Q: What chemical problem does this site pose for a binder?

A: The target is a RelE/ParE family toxin from a Collinsella type II toxin-antitoxin system. The site spans helices and a neighboring strand, with leucines lying among glutamates, arginine and lysine. A binder has to cover nonpolar surface without stranding those charges away from water.

Q: The target sequence is: MRFHVQETEAALEDLREALAYLNYSAGGSSASKHVLEAYEKAIGLLETMPDGFPLATDPLISSLGYRWIAVASYIAVYTVDRECGVVYIERIFRKSRNWRALLGA

The starting design, an 88-residue minibinder, is: MERSPRERRVLELARRLARRDEIGRFLAARAVLRVWGEVDEEERREQAREFEEPARRRGLDAEDVLEAAARTDDPRARLAILRRLVGL

Backbone model:
């Protein structure tokens, strides 16, 4: 079964900020292209195997169904609505950030 | 009624993103492509309207470029087409 991947407004704003940072800082357009290509690959994986990636390690966050997939130096945090066949990309964070505290806060 | 609630939400978010900056406009174009084949020609023309000015500055037709991108399966090539559309 193929899932539809849908970005939330927060996720799209996160992605815009990440791409802007990369595009206008060290690394330039090459770094932003790399992240975007990784993101598109992740979307493709989520369309066919949304259960193939880890739940959040925090038990409360995990109980809400949050999962994550690596996107180069970032992660995409997502949830799955199996009844509707939709994957929601909820947020995009740099790997170094304490994204679990940000979701739990 | 030809758009699902998901498609409608995607297009609304795309419109807001397009107003932010050129990266927002690029992401808006990308979002529009995700539903491009699901909407009719009138809706495609409406969605392409947001990109007409940047396309015109580059000697491109927004609807034609979005159609070409939609027919491109290679993600890298597709993204390159969209970057040209918005000047990124």
């Amino acid at each position: 079964m193929r899932f539809h991947v849908q970005e939330t407004e927060a996720a799209l704003e996160d992605l815009r900020e990440a791409l802007a940072y990369l595009n206008y800082s060290a690394g330039g357009s090459s770094a932003s292209k790399h992240v975007l290509e990784a993101y598109e690959k992740a979307i493709g994986l989520l369309e066919t195997m949304p259960d193939g990636f880890p739940l959040a390690t925090d038990p409360l966050i995990s109980s809400l169904g949050y999962r994550w997939i690596a996107v180069a130096s970032y992660i995409a945090v997502y949830t799955v609505d199996r009844e509707c066949g939709v994957v929601y990309i909820e947020r995009i964070f740099r790997k170094s950030r304490n994204w679990r505290a940000l979701l739990g806060a | 009624m030809e758009r699902s609630p998901r498609e409608r939400r995607v297009l609304e978010l795309a419109r807001r993103l397009a107003r932010r900056d050129e990266i927002g406009r690029f992401l808006a174009a990308r979002a529009v492509l995700r539903v491009w084949g699901e909407v009719d020609e009138e809706e495609r023309r409406e969605q392409a309207r947001e990109f007409e000015e940047p396309a015109r500055r580059r000697g491109l037709d927004a609807e034609d470029v979005l159609e070409a991108a939609a027919r491109t399966d290679d993600p890298r090539a597709r993204l390159a087409i969209l970057r040209r559309l918005v000047g990124l």

What kind of evidence is there?

A: Every structure and binding outcome here is a prediction, with no measured affinity behind it.

Q: The first candidate has E7N in the binder's first helix, where E7 makes no steady contact with the target. What happens?

A: It is a better predicted binder and becomes the baseline, the design that new candidates build on and are compared with. N7 has no steady contact either, but binder R6 gains a hydrogen bond to target Q6. Removing a negative charge near an acidic surface may help.

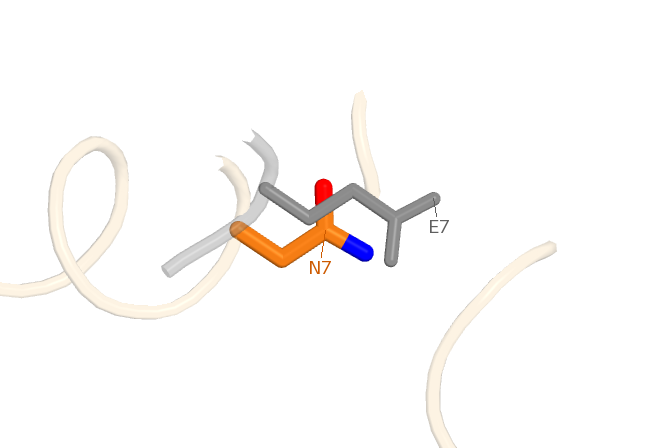
E7N has no target residue near enough to draw; close-ups show old side chains in gray, new ones in orange and target residues in blue. Only one of the repeated predictions is pictured each time, with dashes for its possible hydrogen bonds; some don't hold up in repeat predictions, and the text doesn't count them.

Q: Binder R16, in the same helix, forms a salt bridge with target E9. What does R16A do?

A: It is predicted to destabilize the complex greatly. Alanine makes no steady contact, and the hydrogen bond from binder R6 to target Q6 also goes. The lost charge pair may matter in this design, though that is an inference.

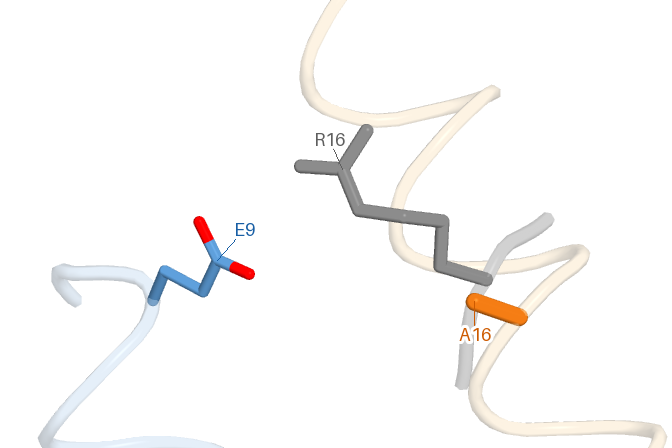
R16A is shown with target E9.

Q: What about L17I with I23R? Binder L17 rests against target L12, and I23, in the second helix, against target R16, L19 and A20.

A: This is a far poorer predicted binder, with no reliable placement on the target. Arginine at 23 would bring positive charge to a largely nonpolar patch beside target R16, but either substitution could be responsible.

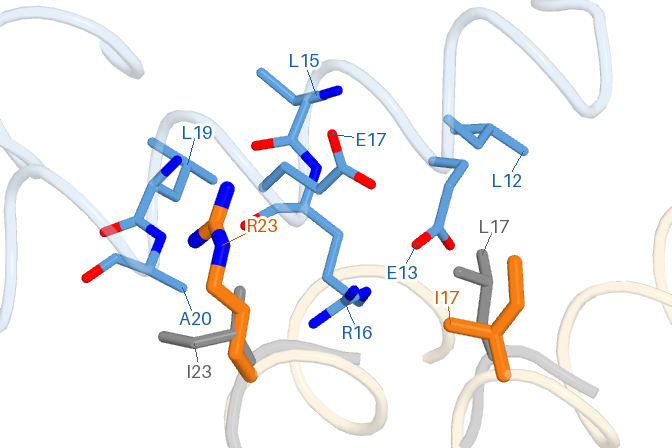
I23R and L17I are laid onto the earlier design's pose, near target L12, E13, L15, R16 and L19.

Q: Another candidate pairs L13H with L27I. Binder L13 touches target E9 and L12, while L27 touches target L15 and R16. How does it fare?

A: The modelled interaction is about as strong as before, so the baseline stays. H13 adds a hydrogen bond to target E13, and I27 also reaches target L12 and L19. However, binder R16 loses its salt bridge to target E9, so gains and losses may cancel.

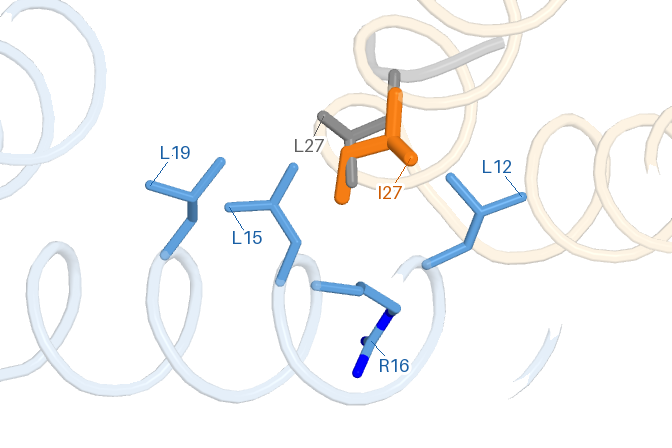
L27I is shown with target L12, L15, R16 and L19.

Q: And L27I with V10Y? Binder L27 again starts against target L15 and R16, while V10, in the first helix, only grazes target Q6.

A: The pair is predicted to stabilize the complex greatly, and both substitutions enter the baseline. Y10 lies against target Q6 and E7 and hydrogen bonds to the latter. I27 adds target L19, and binder N7 now hydrogen bonds to target Q6. Better coverage of the strand is a plausible reason, but this candidate cannot apportion the credit.

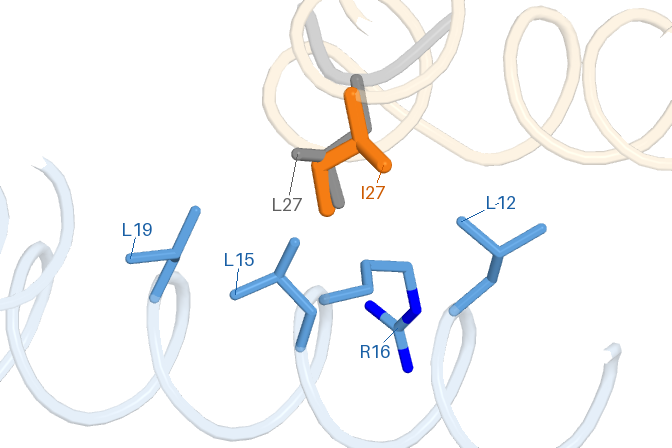
L27I is drawn among target L12, L15, R16 and L19.

Q: Binder L17 now touches target L12 and R16. What is the effect of L17E?

A: It is computed to be roughly neutral and is not kept. Glutamate forms a salt bridge with target R16 but sits near the like charge of target E13 and gives up the leucine contact. These effects probably offset one another.

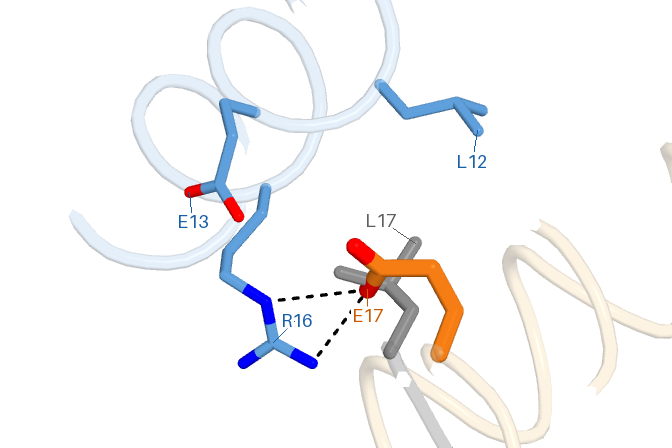
L17E is shown with target L12, E13 and R16.

Q: In the binder's fifth helix, R76 leans on target E37 and forms a salt bridge with it. What about R76Q?

A: Predicted binding hardly changes, and the baseline holds. Glutamine still touches target E37, although the salt bridge disappears, as does one between binder R78 and target E40. These charge pairs seem to add little net stability.

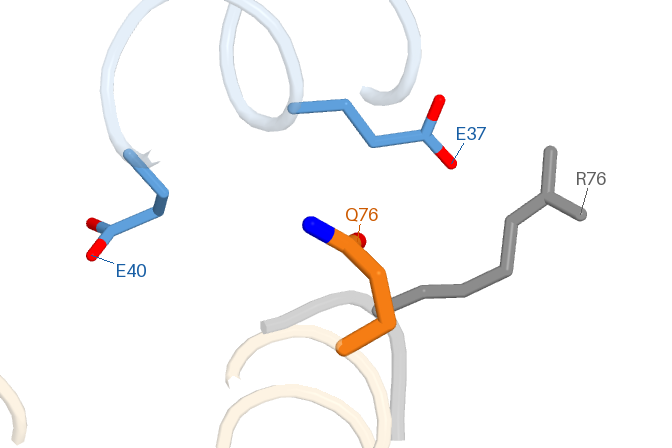
R76Q is shown with target E37 and E40.

Q: Binder P54, in the third helix, has no steady target contact. Does P54A matter?

A: The modelled interaction is essentially unchanged, so proline stays. Alanine makes no steady contact either, as expected away from the interface.

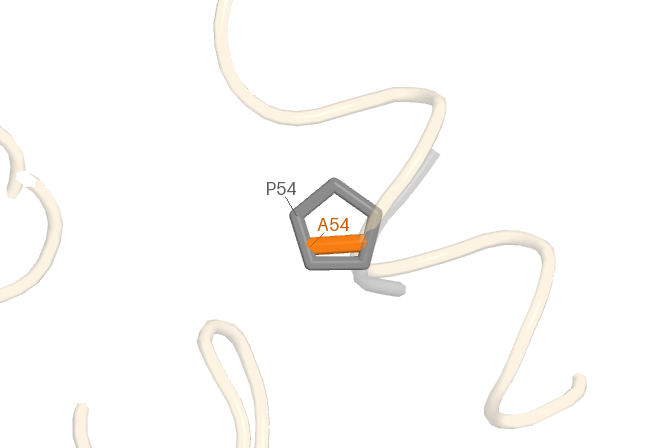
P54A is shown with no target residue close enough to draw.

Q: In the binder's second helix, R34 forms a salt bridge with target E7, and E38 hydrogen bonds to target H4. What follows from R34Q with E38F?

A: Together they are computed to be strongly unfavorable. Q34 makes a backbone hydrogen bond with target H4, and F38 rests against that histidine. These contacts apparently fail to replace the original polar ones, though the two effects cannot be separated.

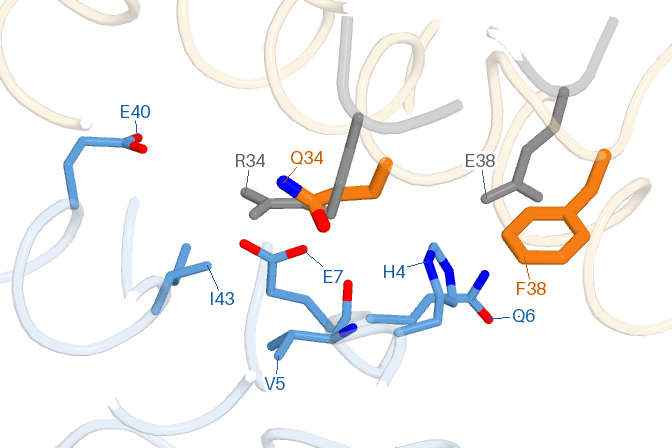
R34Q and E38F are shown with target H4, V5, Q6, E7, E40 and I43.

Q: Binder Y10 covers target Q6 and E7 and hydrogen bonds to the glutamate. What does Y10F do?

A: The modelled interaction gets much weaker. The ring still touches both residues, but the hydrogen bond is gone, and binder R6 leaves target Y88. Since only a hydroxyl is removed, that group probably matters: it gives the covered carboxylate a polar partner.

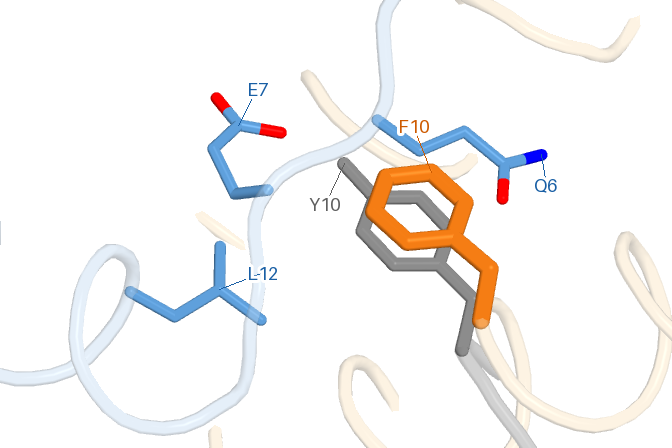
Y10F is shown with target Q6, E7 and L12.

Q: And Y10L, replacing the same tyrosine against target Q6 and E7?

A: It is a much poorer predicted binder, and its position on the target is uncertain. Like phenylalanine, leucine cannot offer the hydrogen bond, and it also lacks the ring. Tyrosine stays.

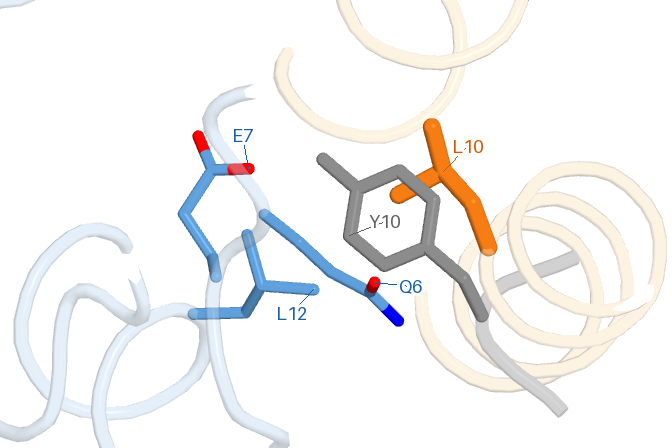
Y10L is drawn beside target Q6, E7 and L12.

Q: What does R34N alone do, given binder R34's salt bridge to target E7?

A: It is predicted to destabilize the complex. N34 touches target Q6, hydrogen bonds to target E7 and makes a backbone hydrogen bond with target H4, while binder R6 loses target Q6, V86 and Y88. Both amides tried here lack arginine's charge and reach, which may be what this position needs.

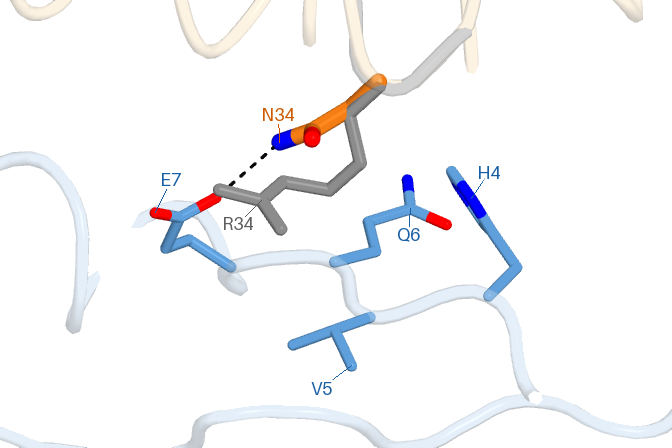
R34N is shown with target H4, V5, Q6 and E7, with the old binder laid onto the new pose.

Q: Binder L79, in the fifth helix, lies against target L36, E37 and E40. How does L79M compare?

A: Predicted binding stays about level, and leucine is retained. Methionine touches only target L36, suggesting that this nonpolar contact may be enough.

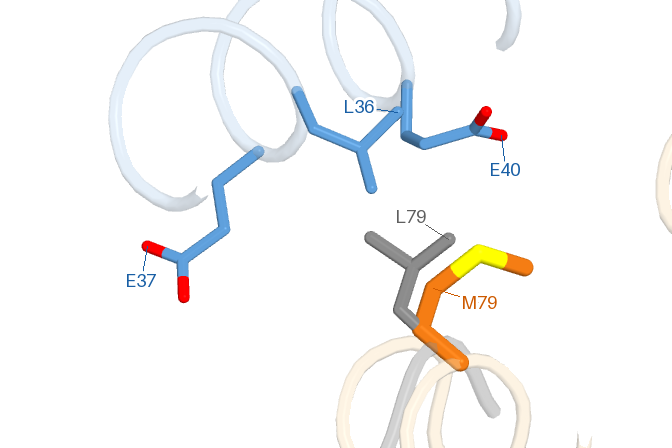
L79M is shown with target L36, E37 and E40.

Q: What about L13H on its own, where binder L13 touches target E9 and L12?

A: The modelled interaction gets stronger, and H13 joins the baseline. Histidine keeps those contacts, reaches target E13 and hydrogen bonds to it. A polar ring seems well suited to a leucine flanked by glutamates. Its earlier pairing with L27I brought no predicted gain, so the benefit may depend on the surrounding sequence.

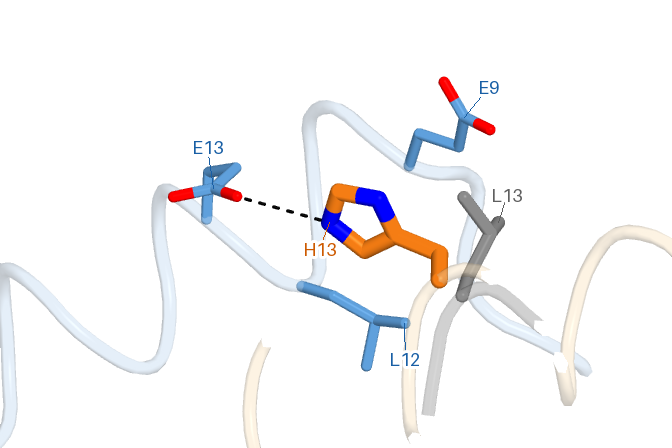
L13H is shown with target E9, L12 and E13.

Q: Binder R20 forms a salt bridge with target E13 and lies against the like-charged target R16. What happens with R20G?

A: The substitution is computed to be unfavorable. Glycine has no steady contact, and binder D21 loses its salt bridge to target R16. Losing these pairs probably outweighs any relief from repulsion, and glycine may also loosen the helix.

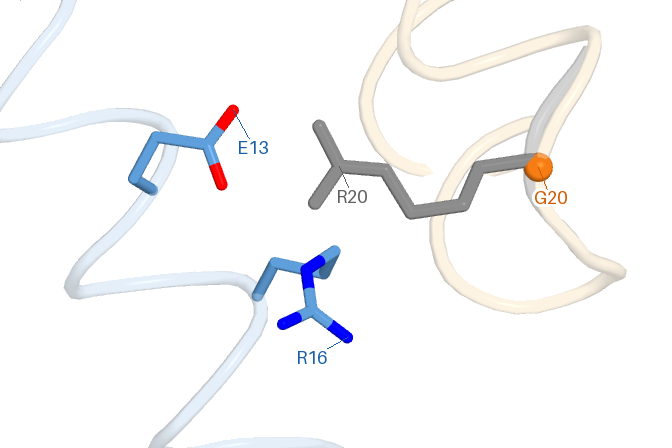
R20G is shown with target E13 and R16.

Q: Take L17F with L79Q. Binder L17 touches target L12, and L79 touches target L36, E37 and E40. What is the result?

A: The combination is a poorer predicted binder. F17 spreads across target L12, E13 and R16, while binder H13 loses target L12 and switches its hydrogen bond from target E13 to E9. Q79 touches target K33 and L36. Crowding of the histidine or a polar amide against target L36 could explain it, but neither substitution is isolated.

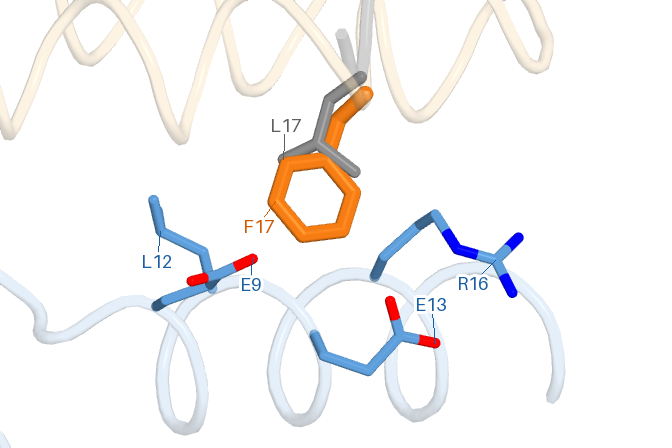
L17F is shown with target E9, L12, E13 and R16.

Q: Binder R16 has its salt bridge with target E9 in this baseline. What does R16G do?

A: It leaves predicted stability about the same and is not adopted. Glycine makes no steady contact, so the salt bridge is lost, just as with alanine. That bridge therefore cannot be essential in every design. The substitutions kept since then may compensate, but the contacts do not settle the difference.

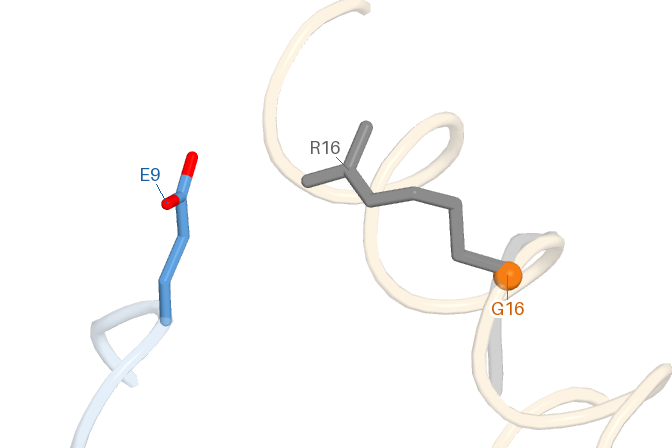
R16G is shown with target E9.

Q: Which design comes out best overall?

A: The one carrying E7N, V10Y, L13H and L27I. It is a far better predicted binder than the start, with a confidently modelled interface.

Its sequence is: MERSPRNRRYLEHARRLARRDEIGRFIAARAVLRVWGEVDEEERREQAREFEEPARRRGLDAEDVLEAAARTDDPRARLAILRRLVGL

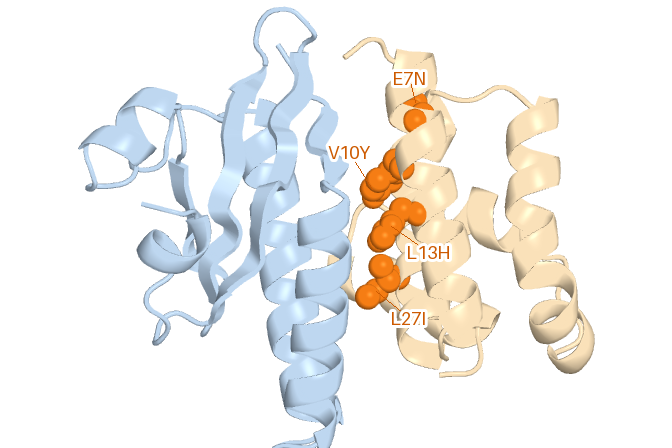
The final complex has the target in pale blue, the binder in pale orange and the side chains that differ from the start as orange spheres.

Q: What does this target want from a binder?

A: The predictions favor rings that both cover surface and hydrogen bond to a glutamate: tyrosine at binder position 10 for target E7, and histidine at 13 for target E13. They also favor asparagine over glutamate at 7, and arginine at 20, facing target E13, and at 34, beside the target strand.

Binder I23 and I27 cover the patch around target L15 and L19, while F26 and L79 cover target L36. Keeping these nonpolar looks prudent, although their individual contributions are not established. Binder positions 17, 54, 76 and 79 each tolerate a replacement in the models, and the value of arginine at 16 appears to depend on context.

The predictions argue against purely nonpolar side chains at binder position 10, glycine at 20, amides at 34 and, less certainly, positive charge at 23.